# Fitting a minibinder to an open face of YjbR

This site on the YjbR protein from Actinomycetes posed a problem of mixed chemistry. Aromatic rings lay across a set of strands and their flanking loops, with arginines, acidic side chains and exposed backbone close by. A binder had to cover the greasy parts without stranding polar groups away from water.

The structures and binding outcomes described here were all computed, and none was measured in a laboratory.

Target sequence: MPDRPDVPPALVERLRGLLRFPECHEEDAWTGVRWRVRKATVAHVFGGEDQLFRVTFRAEPQEVRAFEHLGHPYFRAGWGVDAVGVVLDGGTDWDEMAELLTDSYCIQAPRQLADAVDRPEPAG

Starting 68-residue minibinder: GLTLEQLEAFIAKYYDELVAIYAENTETFKEFLRRKGGGLEMSDEEIEDAAMYMHAMLIMAREKYLAQ

Structure prediction before any mutation:
């Protein structure tokens, strides 16, 4: 019987609000909560074991290297793929999180779904 | 199917190798499970779920060190 919740419901609710993308579905994972488009993981929030909550998500390789260099609250979360993690706390920049999660969705989603999200065509 | 107890035992058994793979960023956890986890009789969906669990557990172990 855990005294320590898997992920605080308020944190899940905050992330849910930022992950309202086409065909993006919230699912319970074996630890924490994940969001997938089709079978591709956009984001995974976890931390119930140590009560330090993180969200991991995909990023471009150059961005992964830049975030790893910056250090806390960012960390490299890739295991054979390009992914970043952010430690979530009271200082979290939720406007930045919205941008990062949108970028992750656009990396993971089929092109036609990603094109429907704020990614205008380049000007010629 | 795969149980959480079986997966936790697997992670404990291979912990040092998993940490080395993380440091080198050379193999996904799905690939590792397919390579080392033959006796666990996992479906493709179980491999996906187990890989995500392994990823989270190893991050939590390493983040304690890196969060300083």
């Amino acid at each position: 019987m855990p005294d320590r919740p898997d992920v605080p419901p308020a944190l899940v609710e905050r992330l849910r609000g930022l992950l309202r993308f086409p065909e993006c579905h919230e699912e319970d994972a074996w630890t924490g909560v994940r969001w997938r488009v089709r079978k591709a993981t956009v984001a995974h929030v976890f931390g119930g074991e140590d009560q330090l909550f993180r969200v991991t998500f995909r990023a471009e390789p150059q961005e992964v290297r830049a975030f790893e260099h910056l250090g806390h609250p960012y960390f490299r979360a890739g295991w054979g793929v390009d992914a970043v993690g952010v430690v979530l706390d009271g200082g979290t920049d939720w406007d930045e999180m919205a941008e990062l999660l949108t970028d992750s969705y656009c990396i993971q989603a089929p092109r036609q779904l990603a094109d429907a999200v704020d990614r205008p065509e380049p000007a010629g | 199917g795969l149980t959480l107890e079986q997966l936790e035992a697997f992670i404990a058994k291979y912990y040092d190798e998993l940490v080395a793979i993380y440091a080198e960023n050379t193999e996904t956890f799905k690939e590792f499970l397919r390579r080392k986890g033959g006796g666990l009789e996992m479906s493709d969906e179980e491999i996906e779920d187990a890989a995500m669990y392994m990823h989270a557990m190893l991050i939590m172990a390493r983040e304690k060190y890196l969060a300083q």

At the outset, the binder's third helix lay across the site, with Met52 against target Arg34, Thr41 and His44, and Ala56, Ile59 and Met60 around target Phe46. Binder Leu2, Leu4, Leu7 and Tyr53 gathered at target Trp30, while Tyr22 hydrogen-bonded with target Arg76.

Each variant was built on the baseline, the best design up to that point. Edits always refer to the binder, and target residues are labelled as such.

## 1. Met60Asp

The Met60Asp variant was predicted to bind about as strongly as the baseline. On helix 3, methionine had rested against target Phe46, Gly47, Glu49, Asp50 and Arg54. Aspartate gave up most of that packing and brought its negative charge near target Glu49 and Asp50, but hydrogen-bonded to the backbone of the former. That bond may have offset the costs. Met60 stayed.

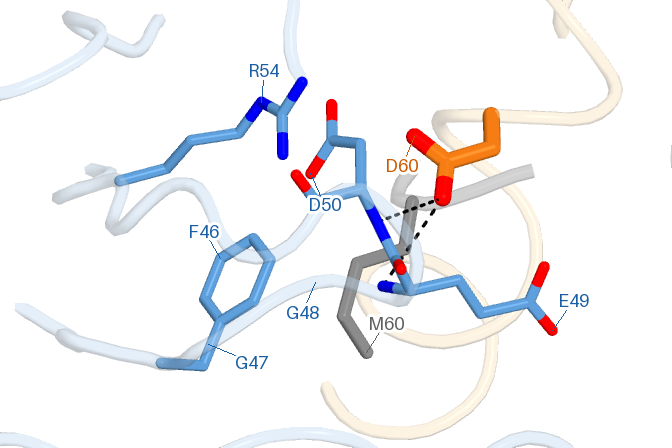
Met60Asp near target Phe46, Glu49, Asp50 and Arg54, with the old side chain in gray, the new one in orange and target residues in blue. Each close-up shows one of several predicted models, with close polar atoms joined by dashes; the text counts only contacts that most of the models share.

## 2. Phe29Tyr/Leu58Tyr/Ile59Ala

Set against the baseline, Phe29Tyr/Leu58Tyr/Ile59Ala was inferior in predicted binding. Tyr29, on helix 2, still met target Trp79 and added a backbone hydrogen bond with target Gly78. Position 58 had no lasting contact either way. Ala59 kept target Phe46 and bonded through its backbone to target Arg54, but no longer reached target Phe75. Binder Tyr22 also lost its bonds with target Arg76. Thinner packing may have mattered, though no edit could be singled out.

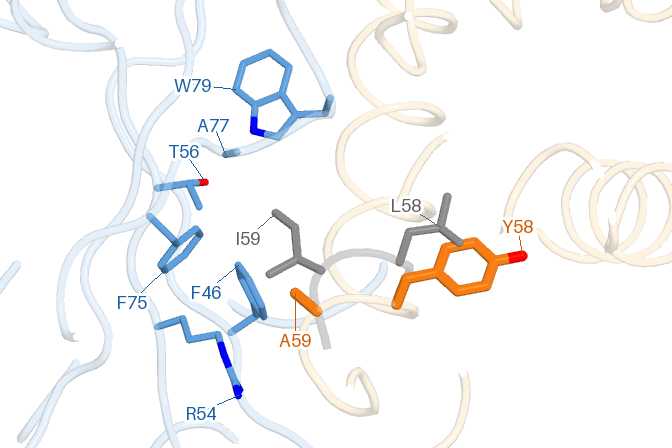
Ile59Ala and Leu58Tyr, shown with target Phe46, Arg54, Phe75 and Trp79.

## 3. Met52His

The modelled binding of Met52His was judged far worse than the baseline's. Methionine had spanned target Arg34, Thr41 and His44, whereas histidine touched only the threonine. A shorter, stiffer and more polar side chain probably could not follow this surface as a flexible hydrophobic one did.

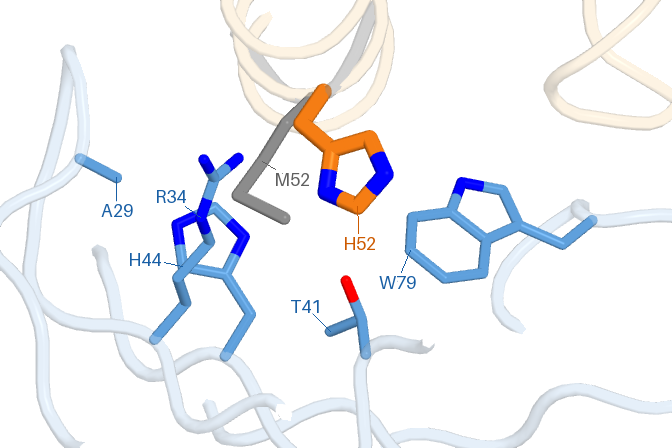
Met52His beside target Arg34, Thr41, His44 and Trp79.

## 4. Leu18Ala/Leu58Gly

With Leu18Ala/Leu58Gly, the binder was expected to bind more weakly. Neither position, on helices 1 and 3 respectively, steadily touched the target before or after. Even so, binder Met57 lost contact with target Glu49, and Met60 with target Phe46. Removing two leucines and putting glycine in a helix may have loosened the fold that presented those residues.

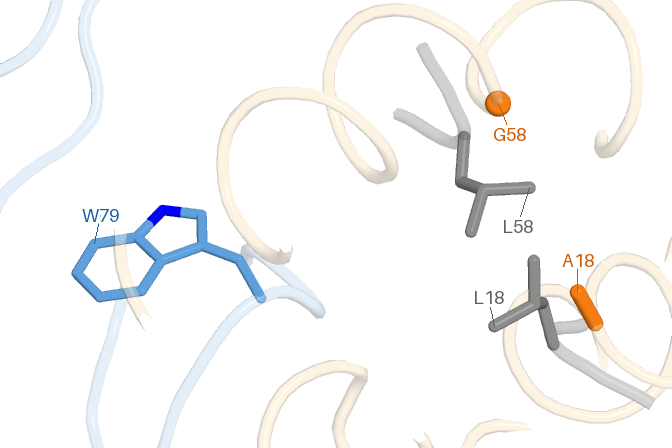
Leu58Gly and Leu18Ala, with target Trp79.

## 5. Glu27Lys/Thr28Val/Ala56Val

The Glu27Lys/Thr28Val/Ala56Val variant was predicted to bind far less strongly than the baseline. In the loop before helix 2, Glu27 had grazed target Gly80 and Thr28 had rested on it, while Ala56 sat against target Phe46. The variant could not be placed reliably on the target, so there were no new contacts to interpret. Crowding by the branched valine at 56 was one untested possibility.

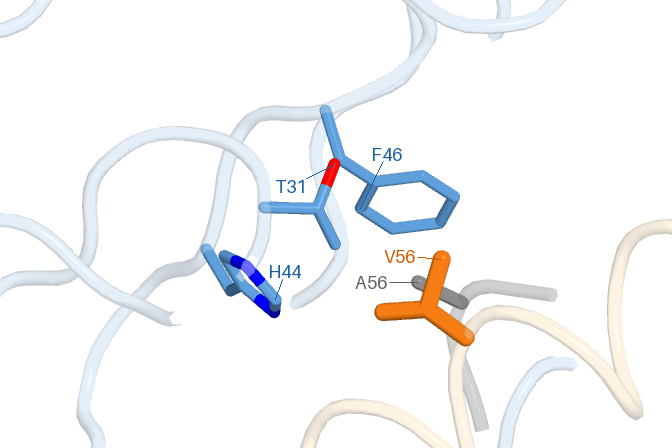
Ala56Val among target Thr31, His44 and Phe46.

## 6. Lys30Glu

Lys30Glu proved superior to the baseline in the prediction. Lysine, on helix 2, had made no lasting contact. Glutamate lay against target Trp79 and Gly80, and its backbone hydrogen-bonded to that of the tryptophan. Binder Glu48 also gained a salt bridge with target Arg58, although Met52 left target Arg34 and Ile59 left target Phe46. Since the new hydrogen bond used no side-chain atoms, the edit may have helped this segment settle against the target loop. This variant became the baseline.

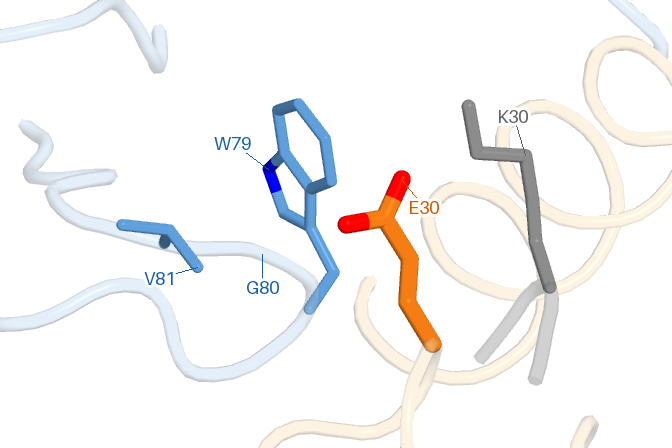
Lys30Glu next to target Trp79, Gly80 and Val81.

## 7. Glu48Ile/Met52Phe/Ala56Arg

Computed binding was judged worse for Glu48Ile/Met52Phe/Ala56Arg, all on helix 3. Glu48 had engaged target Thr41, Arg58 and Trp79, but isoleucine only brushed target Arg34. Phe52 kept methionine's partners and added that arginine, while Arg56 reached target Thr31 and the backbone of target Gly47. Meanwhile, binder Tyr53 lost its packing on target Trp30, and Glu30 on target Trp79. The larger side chains may have shifted the helix, but their effects could not be separated.

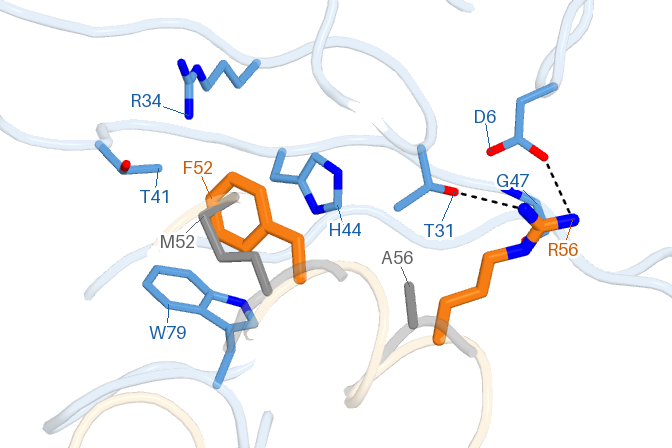
Met52Phe and Ala56Arg, with target Thr31, Arg34, Thr41, His44, Gly47 and Trp79.

## 8. Glu45Arg

The binder carrying Glu45Arg was expected to bind more weakly than the baseline. Glutamate, early in helix 3, had formed a salt bridge with target Arg36. Arginine lost it and lay against target Lys39, and binder Tyr22 lost its hydrogen bonds with target Arg76. This basic corner of the target probably suited a negative charge better than a positive one.

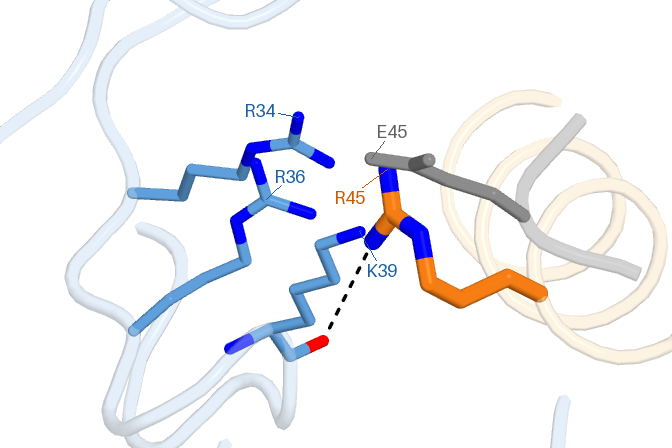
Glu45Arg near target Arg34, Arg36 and Lys39.

## 9. Met52Lys

Met52Lys was predicted to bind far less strongly than the baseline. Lysine preserved methionine's packing on target Thr41, His44 and Trp79 and even hydrogen-bonded to the threonine. However, binder Glu48 lost its salt bridge with target Arg58. A partly buried positive charge near target Arg34 likely cost more than the hydrogen bond returned. Like histidine, lysine pointed to a poor tolerance for polar groups here.

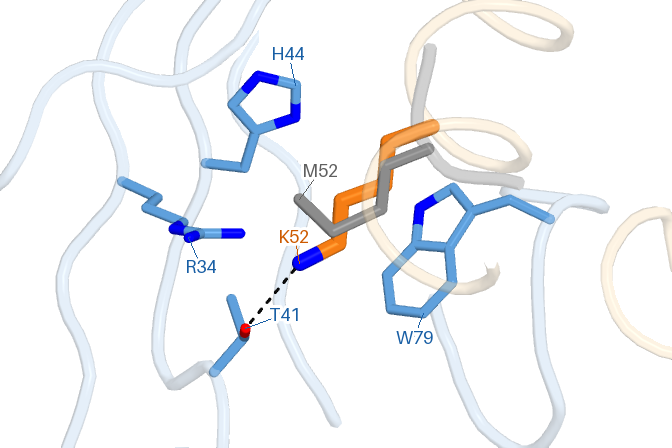
Met52Lys beside target Arg34, Thr41, His44 and Trp79.

## 10. Asn25Gly/Met52Leu

Against the baseline, Asn25Gly/Met52Leu was superior in modelled binding. Asn25, in the loop after helix 1, had hydrogen-bonded to target Arg76, which glycine hardly reached. Leu52 kept target His44 and Trp79 and exchanged target Thr41 for Arg34. Binder Glu48 gained a salt bridge with that arginine, and Ile59 returned to target Phe46. Leucine's compact hydrocarbon plausibly fitted well, though glycine might equally have relaxed the loop. Both edits were carried forward.

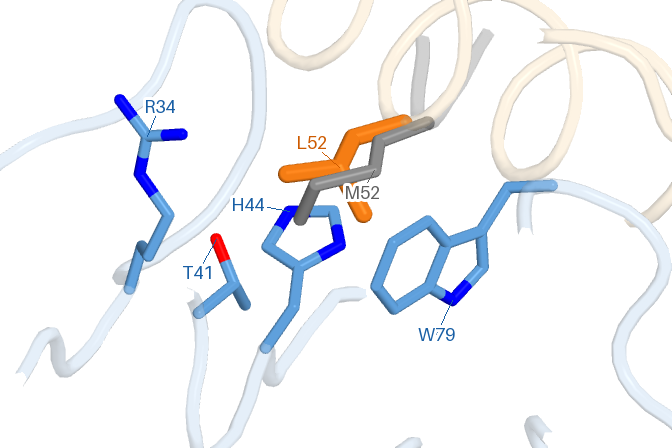
Met52Leu beside target Arg34, Thr41, His44 and Trp79.

## 11. Met60Tyr

The predicted binding of Met60Tyr was judged far worse. Tyrosine retained methionine's contacts with target Phe46, Gly47, Glu49 and Asp50 and added target Arg4 and Gly48, while binder Met57 lost target Glu49. The contacts alone did not explain so large a drop. Because the small aspartate had been tolerated, the ring may simply have been too bulky for this loop.

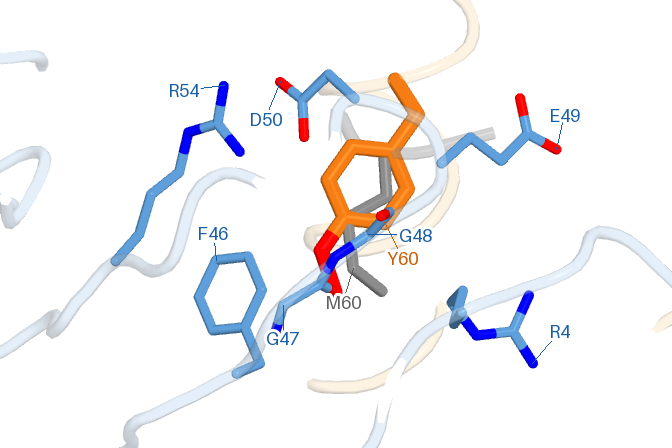
Met60Tyr with target Arg4, Phe46, Gly47, Gly48, Glu49 and Asp50.

## 12. Asp49Glu/His55Gly

With Asp49Glu/His55Gly, weaker binding was expected. On helix 3, Glu49 kept aspartate's salt bridge with target Arg34 and added packing on target Trp30. His55 had nestled against target Ala77, Gly78 and Trp79, hydrogen-bonding to the glycine's backbone, and Gly55 retained only a faint touch on the tryptophan. Losing a ring that both packed and hydrogen-bonded seemed the likelier cause.

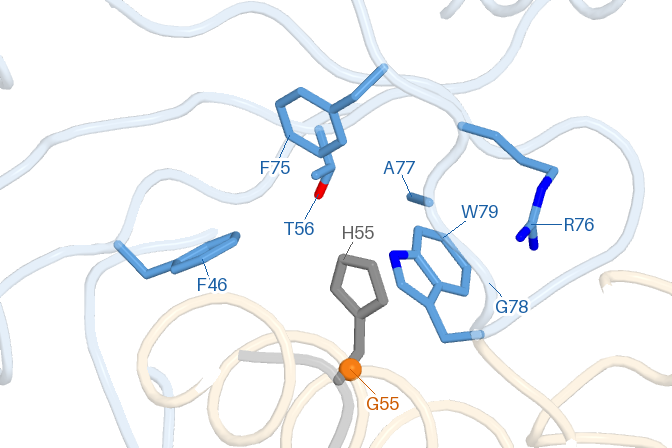
His55Gly near target Phe46, Ala77, Gly78 and Trp79.

## 13. Asp49Glu

Asp49Glu alone was predicted to bind about as strongly as the baseline. The longer side chain packed against target Trp30, this time without the salt bridge to target Arg34, apparently an even exchange. The edit was not kept, but its neutrality strengthened the case against His55Gly in the previous variant.

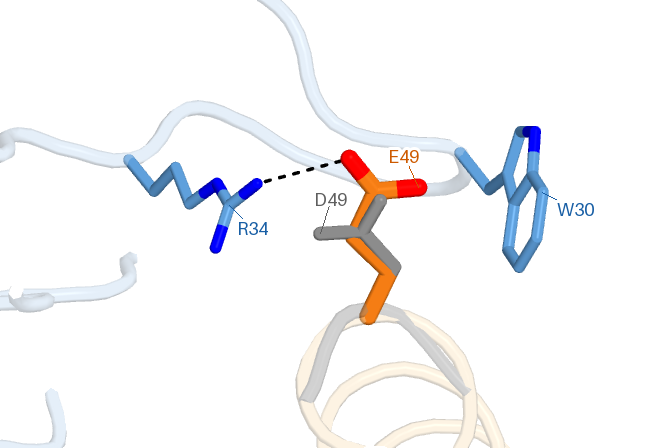
Asp49Glu with target Trp30 and Arg34.

## 14. Met42Leu/Asp49Glu

Met42Leu/Asp49Glu was indistinguishable from the baseline in computed binding. Position 42, in the loop before helix 3, stayed clear of the target. Glu49 now both packed on target Trp30 and paired with target Arg34, while binder Leu52 lost that arginine. The salt bridge thus came and went with little apparent effect, and the baseline was unchanged.

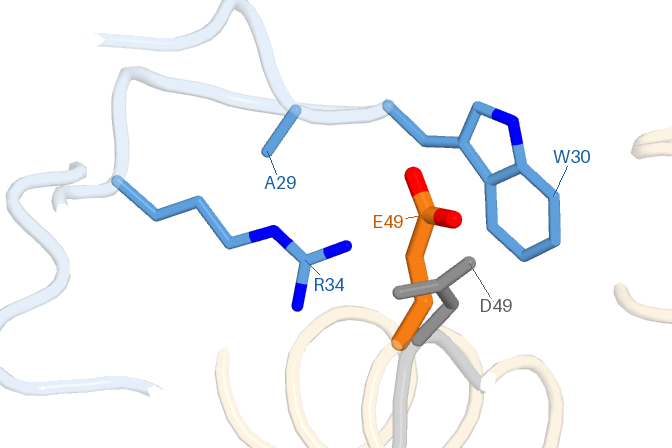
Asp49Glu with target Ala29, Trp30 and Arg34.

## 15. Tyr53Glu

Tyr53Glu was judged worse than the baseline in predicted binding. Tyrosine, midway along helix 3, had covered target Trp30 and Thr31. Glutamate touched target Ala29 and Trp30 and hydrogen-bonded to the Trp30 backbone and to both the backbone and side chain of Thr31. Binder Glu48 and Leu52, however, lost hold of target Arg34. The new bonds probably failed to repay the loss of an aromatic surface and the cost of pulling a carboxylate from water.

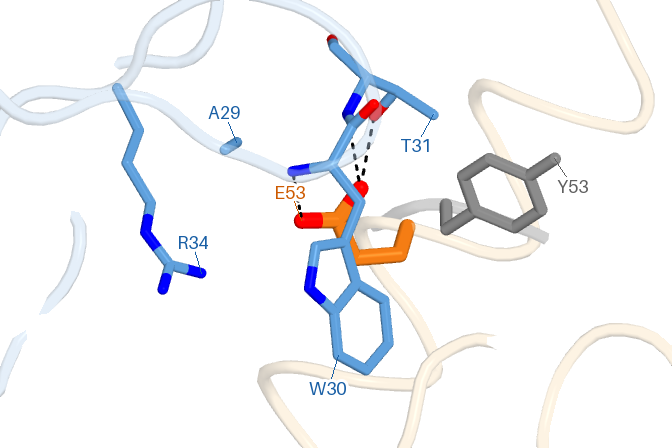
Tyr53Glu near target Ala29, Trp30, Thr31 and Arg34.

## 16. Glu41Asn/Glu48Gly/Asp49Glu

The binder with Glu41Asn/Glu48Gly/Asp49Glu was expected to bind more strongly than the baseline. Loop position 41 had no steady contact in either form. Gly48 surrendered glutamate's salt bridges with target Arg34 and Arg58 and its contacts with target Thr41 and Trp79. Glu49 traded its salt bridge for packing on target Trp30. Elsewhere, binder Tyr22 gained target Ala77, Phe29 gained target Gly78, and Leu52 gained target Thr41.

Asp49Glu had been neutral alone, so the gain probably involved the other edits. Removing the side chain at 48 may have allowed closer seating, but no variant isolated this. All three edits were kept.

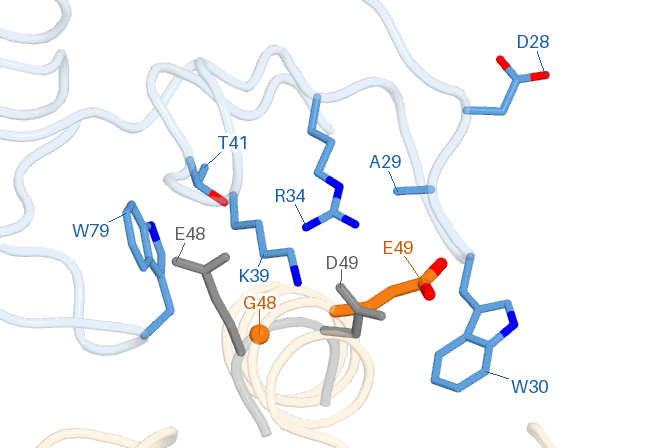
Glu48Gly and Asp49Glu, with target Trp30, Arg34, Lys39, Thr41 and Trp79.

## 17. Glu30Gln

Glu30Gln was predicted to bind about as strongly as the baseline. Glutamine preserved both the packing on target Trp79 and the backbone hydrogen bond to it. Negative charge therefore seemed unnecessary here, and the earlier gain may have owed more to removing lysine. Glu30 stayed.

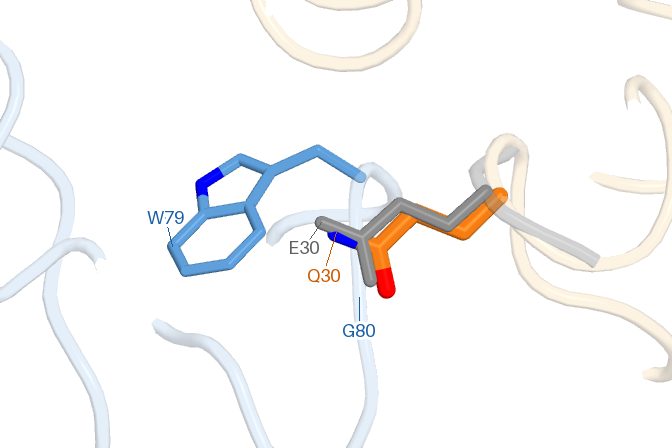
Glu30Gln beside target Trp79 and Gly80.

## The final design

Variant 16 was the best overall, carrying Asn25Gly/Lys30Glu/Glu41Asn/Glu48Gly/Asp49Glu/Met52Leu. Its predicted binding was far better than that of the starting design, and its interface was modelled with confidence.

Final sequence: GLTLEQLEAFIAKYYDELVAIYAEGTETFEEFLRRKGGGLNMSDEEIGEAALYMHAMLIMAREKYLAQ

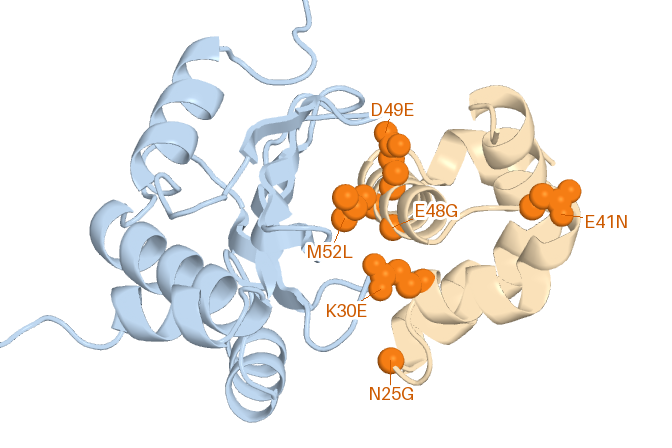
The whole final complex, with the target in pale blue, the binder in pale orange and side chains that differ from the start as orange spheres.

## What this target wants from a binder

The predictions favored a closely fitted helix 3. Position 52 did best with a flexible or compact hydrophobic side chain, methionine or leucine, against target His44 and its neighbors. Tyr53 supplied an aromatic cover for target Trp30, alongside Leu2, Leu4 and Leu7. His55 offered packing and a hydrogen bond to the target loop from Ala77 to Trp79. Around target Phe46, the favored designs kept a small Ala56, a hydrophobic Ile59 and Met60, though the first two were only changed alongside other edits.

At the edges, the predictions favored an acid at 45 facing target Arg36, and glutamate or glutamine at 30, with binder Tyr22, Phe29 and Glu30 hydrogen-bonding to the target backbone at Arg76, Gly78 and Trp79. Salt bridges from positions 48 and 49 appeared dispensable.

They disfavored histidine or lysine at 52, arginine at 45, glutamate at 53, a bulky ring at 60, and probably glycine at 55 or stripping out the supporting leucines at 18 and 58 together. Extra contacts alone did not ensure better predicted binding, since side chains also had to suit their surroundings in size and polarity.